A binder for this site on the DUF3293 domain-containing protein of an uncultured Ruegeria species has to satisfy two kinds of chemistry at once. An exposed helix mixes charged and hydrogen-bonding side chains with alanine and glycine, while the strands beside it offer largely nonpolar groups. Covering such a surface displaces water, and any polar group buried in the process needs a new partner.

The target sequence is: MTTIDKWAGYRAAIYEVFGPDMTFRLIPGQSSQLLNALLVQYRTNCAAFITACNPGAEQLSNADNAERMGRLHHHCAKIGYPVFPGRGGARDWGWEDSLLILTIPEDDALRLGREHGQDAILIVDHQQRIQLRACTTLSPIKMDKSHD

The starting design, a minibinder of 73 residues, is: SLEDVLEKLQKGEASDETVEGYYYYLQFPIQKAGNPEIERKMKELEKELTAQGLSPAEIVIRLIEAFLEEISQ

Folding the sequences together gives this model.
Amino acid sequence: MTTIDKWAGYRAAIYEVFGPDMTFRLIPGQSSQLLNALLVQYRTNCAAFITACNPGAEQLSNADNAERMGRLHHHCAKIGYPVFPGRGGARDWGWEDSLLILTIPEDDALRLGREHGQDAILIVDHQQRIQLRACTTLSPIKMDKSHD
Amino acid sequence: SLEDVLEKLQKGEASDETVEGYYYYLQFPIQKAGNPEIERKMKELEKELTAQGLSPAEIVIRLIEAFLEEISQ
């Protein structure tokens, strides 16, 4: 499987946040009014959407993934990042628990994704657009119009 | 799911680190429910169970059971 094939899958996946009032989607390349309202509420321009499930794309048991998500939540709580639960996936291959993390700078979010064995995370850029980011130091695929 | 976690805890095989992970995992479904009364009840229950000196695993089991009962109504 090529890097391009994996990236297409990540772009096509469904990302949902279970927000305070309603569930809303995060769509790579787009902005979200509901996410932007949370950013204003928490007086930040930084957010990331990260899973700790299935590191290295290797399926773990539900109980093991629950423990991993608990550790991710504990990390965020210790630092003081506001969080909202969510999920990422597709109807035909399943869902992974995920966490929307507010106030986390992009570099810290990428490091956190790497620590949990993830290939990619979602971030919000300074123009309030949702972007898919590789967790490596090299990002051969970026969100721009020529590659969407 | 909380049910998968409960099953694991009830077998008595979870390490202290795993139990701690499950405790923080419980925050996801509580927050997803979005019910301030449930949140308050869960915090009060945790305080009571801690004061009783129950083990961390027993506390997390009781918290999960209480939460599942709350949302079944």

All structures and outcomes here are computed, so the effects on binding, however believable, remain unmeasured predictions.

The starting design, which is the initial running best, lays its second helix across the target. Binder Thr18 hydrogen-bonds to target Glu67, and binder Tyr22, Tyr24 and Tyr25 follow the target helix. Further along, binder Phe28, Gln31 and Lys32 reach the strands. From the binder's first helix, Asp4 hydrogen-bonds to target Asn62.

The first candidate changes valine 5 to leucine and is far inferior to the running best by the score. Val5, in the binder's first helix, only grazes target Ala66, yet with leucine no reliable binding arrangement emerges. The extra carbon may cause crowding, though so faint a contact explains little.

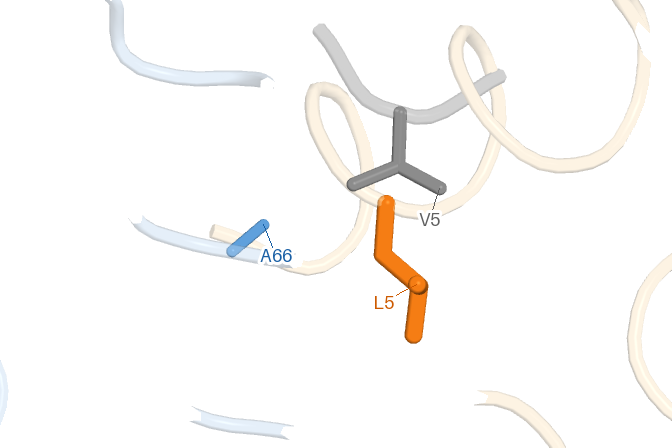
Valine 5 to leucine near target Ala66, with the old side chain gray, the new one orange and target residues blue. In every panel, a dashed line is a polar contact in that particular model; a bond that most other predictions lack is treated as absent in the text.

Changing threonine 18 to isoleucine gives a candidate that is far inferior by the score. Threonine both rests against target Glu67 and hydrogen-bonds to it. Isoleucine keeps the branched shape but has no hydroxyl, and the model cannot place the binder with confidence. The target's carboxylate probably needs a polar partner here.

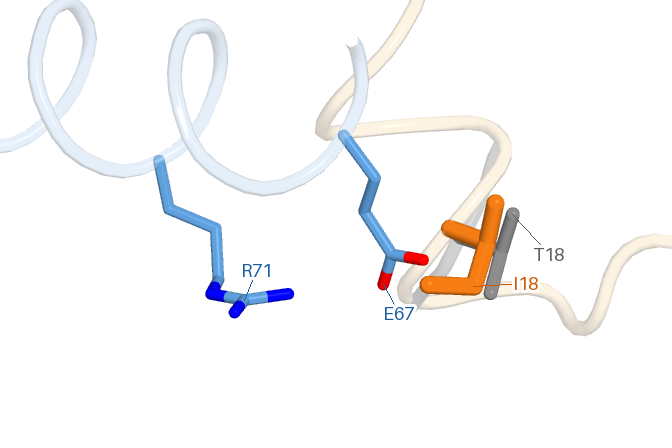
Threonine 18 to isoleucine, overlaid on the earlier pose, with target Glu67 and Arg71.

A candidate combining aspartate 4 to leucine, phenylalanine 28 to tyrosine and glutamine 31 to leucine is far inferior by the score. Binder Asp4 bonds to target Asn62, and binder Gln31 to the backbone of target Val83, which leucines cannot do. Tyrosine also brings a hydroxyl to the spot where phenylalanine meets target Met69, His73, Pro85 and Leu99. The resulting complex is uncertain, and this candidate cannot apportion the blame.

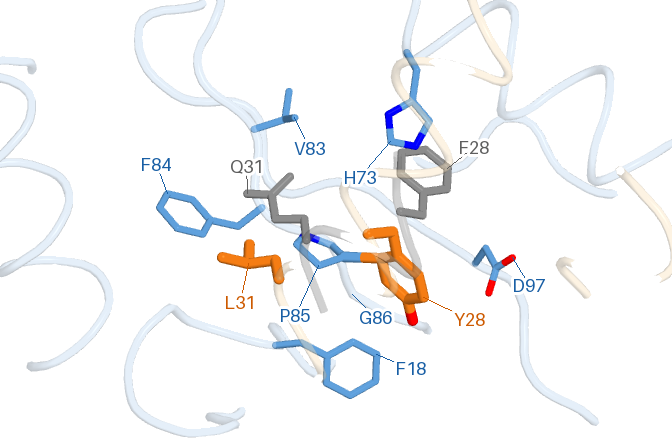
Phenylalanine 28 to tyrosine and glutamine 31 to leucine, with target residues including His73, Val83 and Pro85.

Taken alone, aspartate 4 to leucine is far inferior by the score. A hydrocarbon replaces the carboxylate that bonds to target Asn62, and no dependable pose remains, which suggests that this polar contact helps locate the first helix. Since this change suffices for a large loss, the previous candidate says little about its other two.

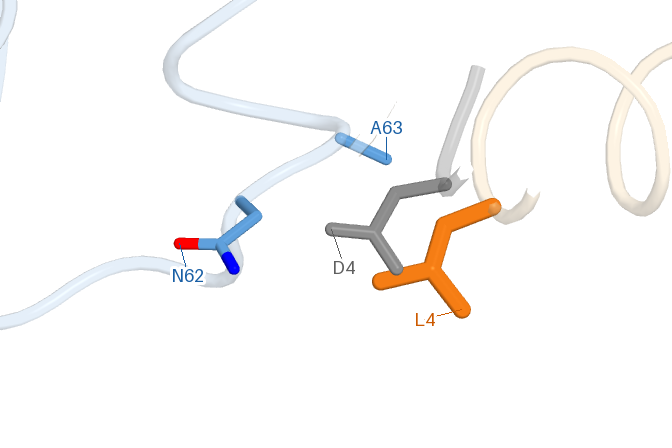
Aspartate 4 to leucine beside target Asn62 and Ala63.

With tyrosine 24 to asparagine, tyrosine 25 to serine and lysine 32 to leucine, the design is far inferior by the score. Binder Tyr24 covers target Gly70 and bonds to His74, binder Tyr25 covers target Ala66, and binder Lys32 lies against target Phe18. The model finds no convincing placement afterward. Removing two rings plausibly strips away much contact surface, but the three effects cannot be separated.

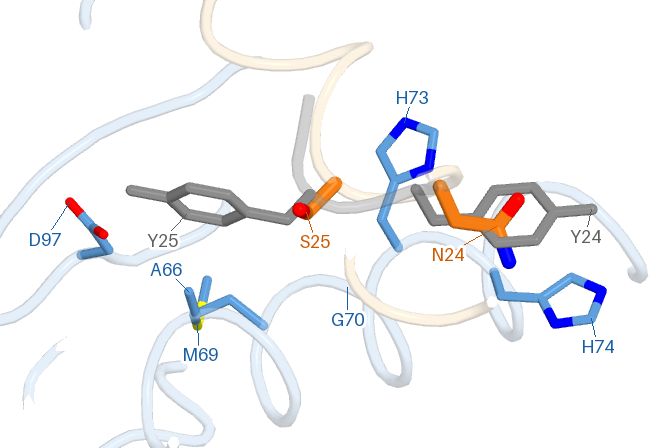
Tyrosine 24 to asparagine and tyrosine 25 to serine, overlaid on the earlier pose, with target residues including Ala66, Gly70 and His74.

Glycine 21 to asparagine is superior by the score and becomes the running best. Glycine, in the binder's second helix, barely reaches the target. Asparagine fits against target Glu67, Gly70 and Arg71 and hydrogen-bonds to Glu67, apparently filling a gap with a group suited to its charged surroundings. Binder Tyr22 also gains a bond to the backbone of target Ala63, while binder Tyr24 loses its bond to target His74.

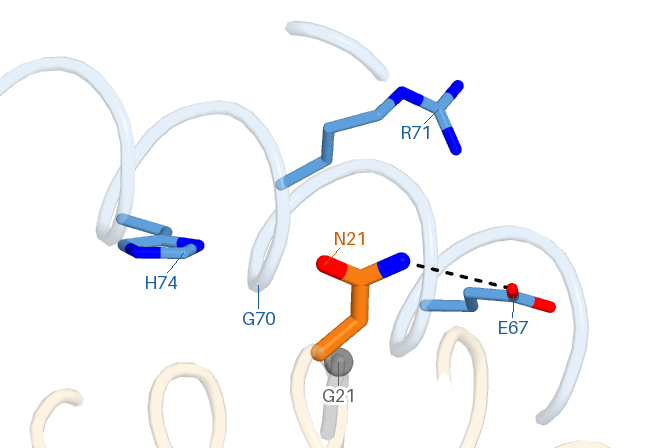
Glycine 21 to asparagine among target Glu67, Gly70, Arg71 and His74.

The next candidate, lysine 32 to valine, is far inferior by the score. Lysine's long chain reaches target Phe18, whereas valine makes no lasting contact. The hydrogen bonds from binder Asn21 to target Glu67 and from binder Gln31 to target Val83 also disappear. Reach seems to matter here, since the methylenes of a lysine can serve as nonpolar surface.

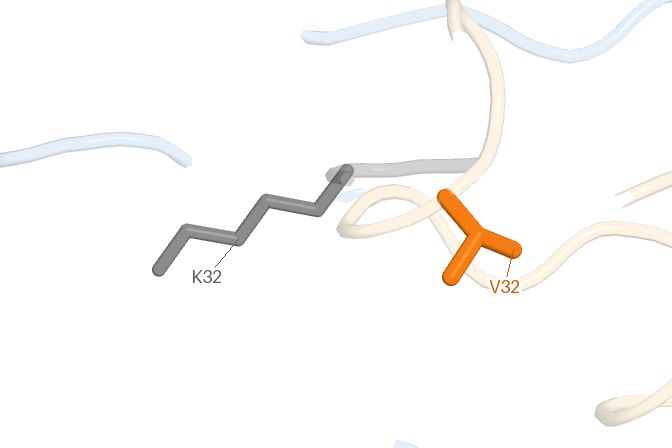
Lysine 32 to valine, with the old binder overlaid on the new pose and no target residue near enough to draw.

When asparagine 21 changes to leucine, the candidate is far inferior by the score. Leucine touches the same target residues, Glu67, Gly70 and Arg71, but cannot hydrogen-bond to them. Binder Glu20 also leaves target His74, and binder Tyr22 loses its bond to target Ala63. As the two side chains are similar in size, the likely fault is hydrocarbon pressed against charged groups.

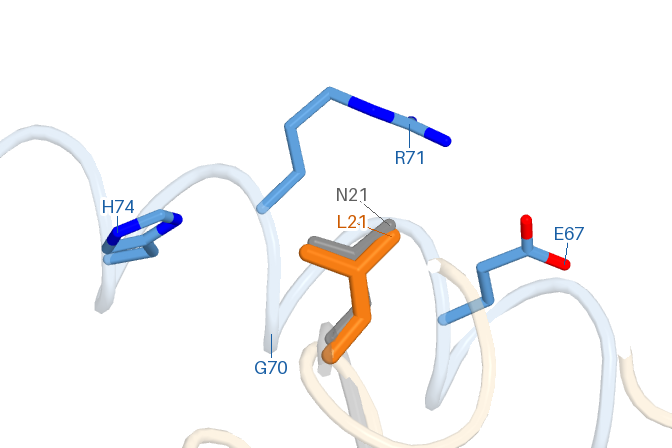
Asparagine 21 to leucine beside target Glu67, Gly70, Arg71 and His74.

Asparagine 21 to phenylalanine is far inferior by the score as well. The ring replaces the amide that bonds to target Glu67, and the binder's position becomes uncertain. Together with glycine and leucine, this suggests that filling the space pays only when the side chain is compact and polar.

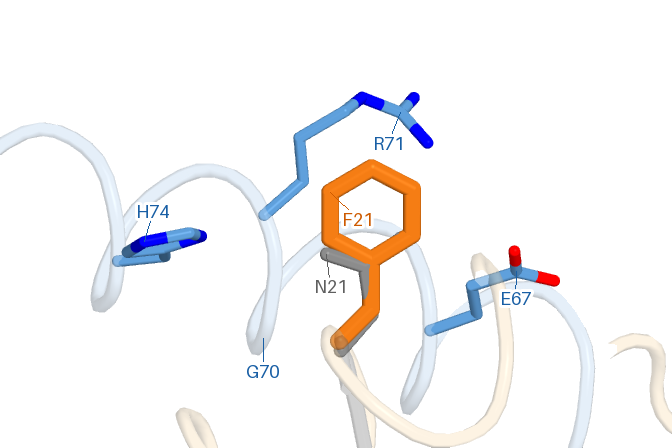
Asparagine 21 to phenylalanine, overlaid on the earlier pose, with target Glu67, Gly70, Arg71 and His74.

Changing phenylalanine 28 to glutamate leaves the design far inferior by the score. The ring sits between the target's helix and strands, against Met69, His73, Pro85, Asp97 and Leu99. Glutamate yields no credible pose, presumably because a charge is costly to bury in this largely nonpolar patch, especially near another carboxylate.

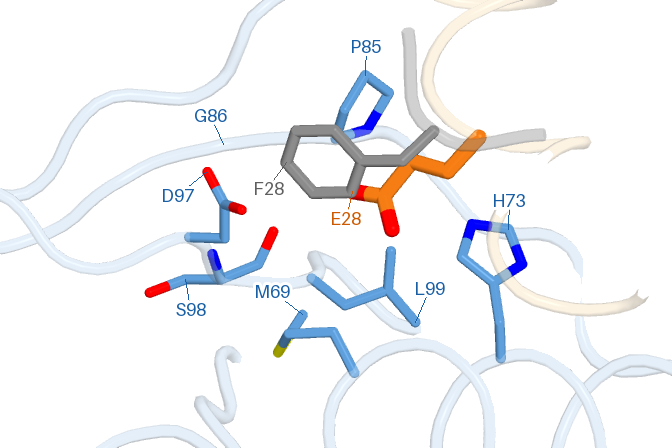
Phenylalanine 28 to glutamate, overlaid on the earlier pose, with target residues including Met69, His73, Asp97 and Leu99.

Glutamate 17 to serine is about level with the running best by the score and is not kept. Either side chain merely brushes target Glu67. Removing a negative charge near an acidic residue might seem useful, but this position is probably too peripheral for it to matter.

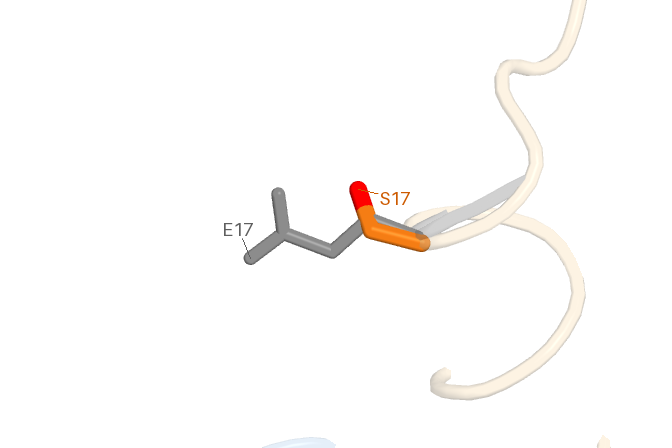
Glutamate 17 to serine, with no target residue near enough to draw.

Together, tyrosine 22 to phenylalanine, tyrosine 24 to leucine and glutamine 31 to histidine are far inferior by the score. Binder Tyr22 and Gln31 bond to the target backbone at Ala63 and Val83, while binder Tyr24 spans target Gly70, His74 and Ala77. The changes remove a hydroxyl, a ring and a flexible amide, and no trustworthy complex results. Which loss matters most is unresolved.

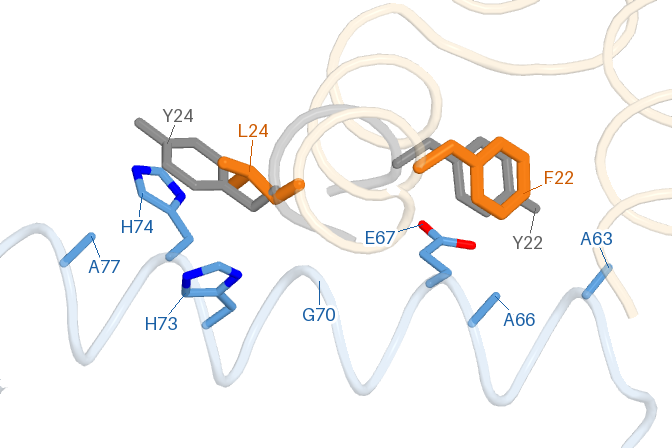
Tyrosine 24 to leucine and tyrosine 22 to phenylalanine along the target helix, with residues including Ala63, Glu67, Gly70 and His74.

By the score, tyrosine 24 to phenylalanine is roughly equal to the running best, which stays in place. The ring still covers target Gly70 and His74, and trades contact with Ala77 for His73. The hydroxyl appears dispensable, consistent with its having no hydrogen bond to the target at this stage.

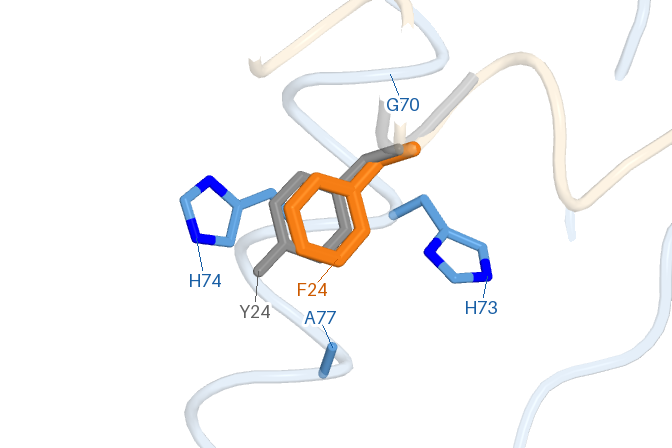
Tyrosine 24 to phenylalanine with target Gly70, His73, His74 and Ala77.

Tyrosine 24 to glutamine is also about even by the score and is not carried forward. Glutamine keeps the contacts with target Gly70 and His74 and hydrogen-bonds to His73. Binder Tyr25 gains a bond to target Asp97, while binder Asn21 loses its bond to target Glu67 and binder Phe28 slips off target Pro85. These exchanges may cancel, and a ring is evidently not required at position 24.

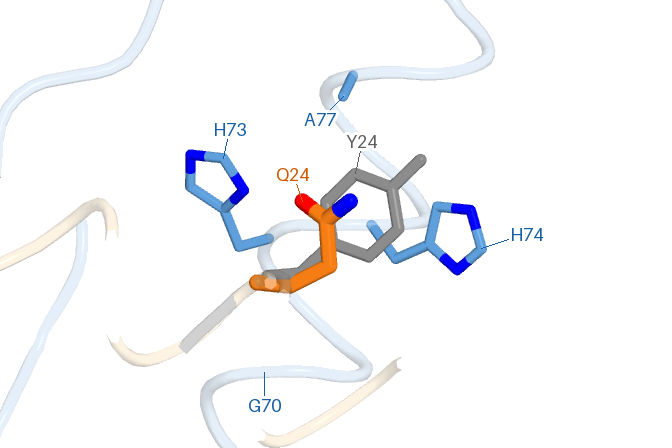
Tyrosine 24 to glutamine with target Gly70, His73, His74 and Ala77.

A candidate with glutamine 31 to arginine is inferior by the score. Arginine still lies against target Pro85 but loses the hydrogen bond to the backbone of Val83. Binder Lys32 also ends up near the like charge of target Arg87. A new bond between binder Tyr24 and target His73, involving the backbone, apparently does not compensate. The neutral amide seems the better match for this strand.

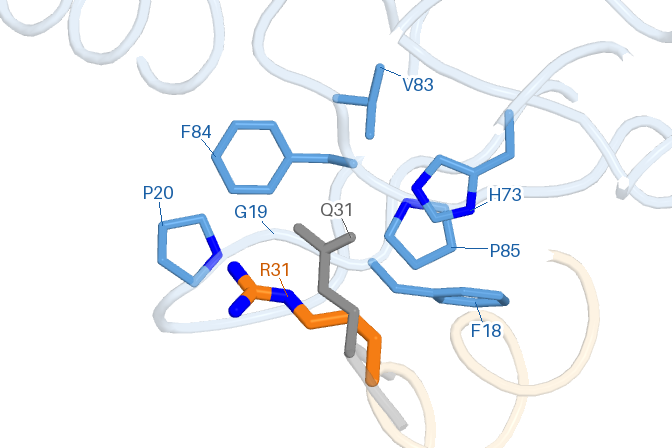
Glutamine 31 to arginine with target residues including Phe18, Val83 and Pro85.

Proline 29 to glutamine is superior by the score, and the running best takes it on. Proline makes no persistent target contact, and glutamine only skims target Asp97, so the benefit is probably indirect. Proline lacks the backbone NH that a helix uses, and replacing it may let the second helix settle. Binder Lys32 now reaches target Pro85, and binder Lys8 meets target Ala63.

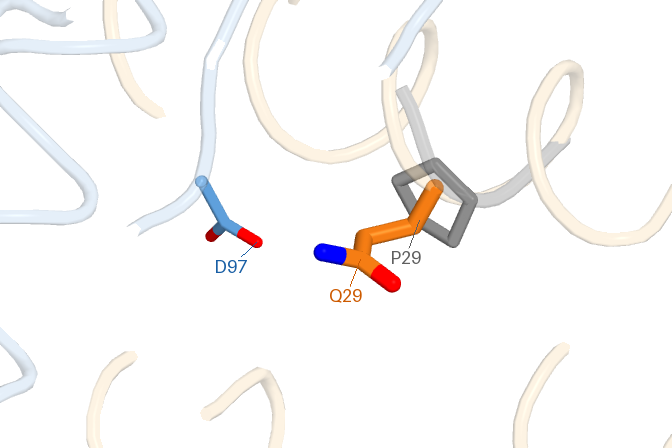
Proline 29 to glutamine near target Asp97.

Tyrosine 25 to valine makes the next candidate far inferior by the score. Both side chains touch target Ala66, but the surrounding contacts shift. Binder Asp4 leaves target Asn62, and binder Asn21 switches its hydrogen bond from target Glu67 to His74. Binder Glu20 and Tyr24 gain bonds to target His74 and His73, respectively. The large ring may act as a spacer that sets how the binder sits, a role that new bonds elsewhere do not replace.

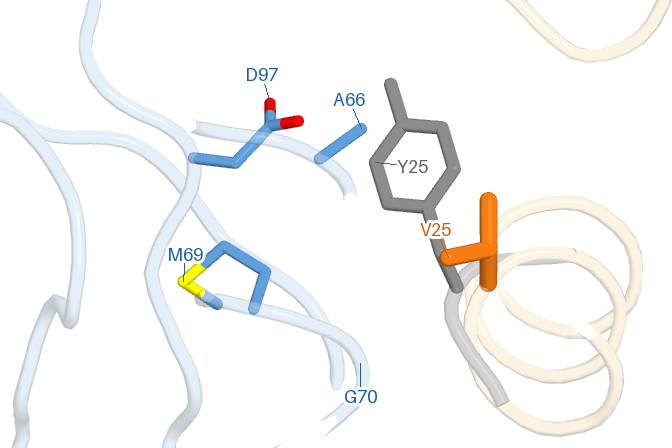
Tyrosine 25 to valine with target Ala66, Met69, Gly70 and Asp97.

The combination of glutamate 20 to tyrosine, tyrosine 24 to leucine and tyrosine 25 to aspartate is far inferior by the score. Binder Glu20 and Tyr24 flank target His74, and binder Tyr25 covers target Ala66. After the changes, the model settles on no firm arrangement. Losing the ring at 25 is a reasonable suspect given the valine result, though none of these substitutions is tested alone.

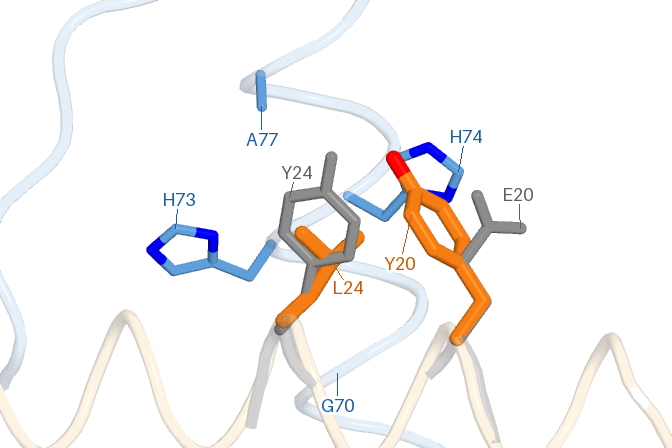
Tyrosine 24 to leucine and glutamate 20 to tyrosine, overlaid on the earlier pose, with target Gly70, His73, His74 and Ala77.

A candidate carrying tyrosine 22 to phenylalanine, glutamine 27 to leucine and phenylalanine 28 to methionine is superior by the score and becomes the running best. Binder Phe22 keeps the contacts with target Ala66 and Glu67, and binder Leu27, like glutamine, hardly meets target His73. Binder Met28 retains target Met69, His73 and Leu99 but gives up Pro85, Asp97 and Ser98. Binder Lys8 exchanges its contact with target Ala63 for a salt bridge to Asp64, and binder Tyr24 gains a backbone hydrogen bond with target His73, while binder Asn21 loses its bond to target Glu67. Flexible methionine may let the helices seat differently, but no single change can be credited.

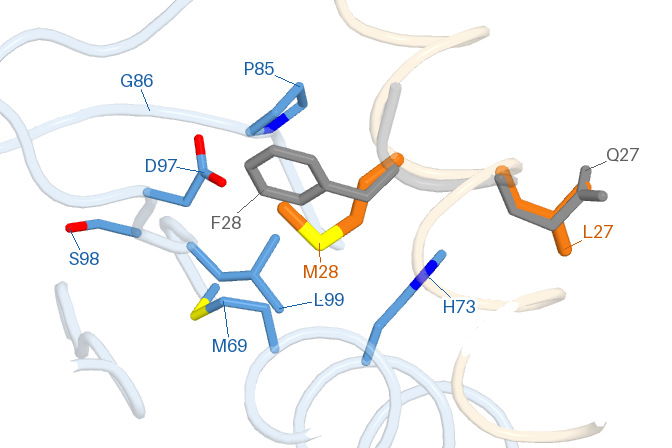
Phenylalanine 28 to methionine and glutamine 27 to leucine with target residues including Met69, His73, Pro85 and Leu99.

This candidate is the best overall. It is far superior to the start by the score, and its interface is predicted with confidence. It carries Asn21, Phe22, Leu27, Met28 and Gln29.

Its sequence is: SLEDVLEKLQKGEASDETVENFYYYLLMQIQKAGNPEIERKMKELEKELTAQGLSPAEIVIRLIEAFLEEISQ

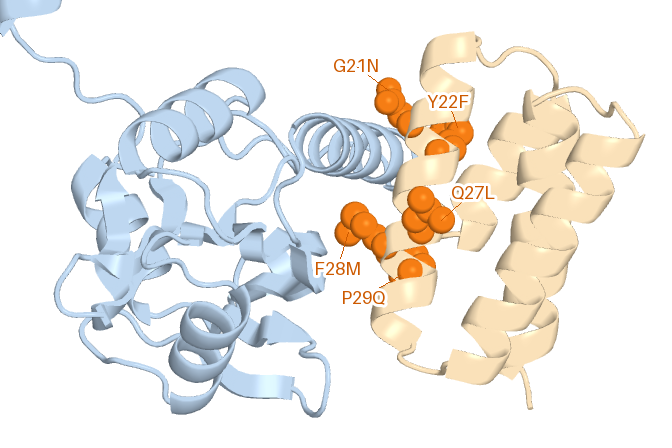
The final complex, with the target pale blue, the binder pale orange and side chains that differ from the start as orange spheres.

For this target, the predictions favor polar partners along the start of the target helix: binder Asp4 for target Asn62 and binder Thr18 for target Glu67, with binder Lys8 joining target Asp64 in the final model. Binder position 21 favors a compact polar side chain, probably for its general fit between target Glu67 and Arg71, since its hydrogen bond comes and goes. Near target Ala66, either tyrosine or phenylalanine serves at binder position 22, and a large ring is favored at 25. Position 24 accepts tyrosine, phenylalanine or glutamine over target Gly70 and His74.

Toward the strands, the predictions favor a sizable nonpolar side chain at binder position 28 against target Met69 and Leu99, glutamine over proline at 29, an amide at 31 for the backbone of target Val83, and a long side chain at 32 to reach target Phe18 and Pro85. They weigh against hydrocarbon side chains at binder positions 4, 18 and 21, leucine at 5, a negative charge at 28, arginine at 31, and shortening position 25 or 32 to valine.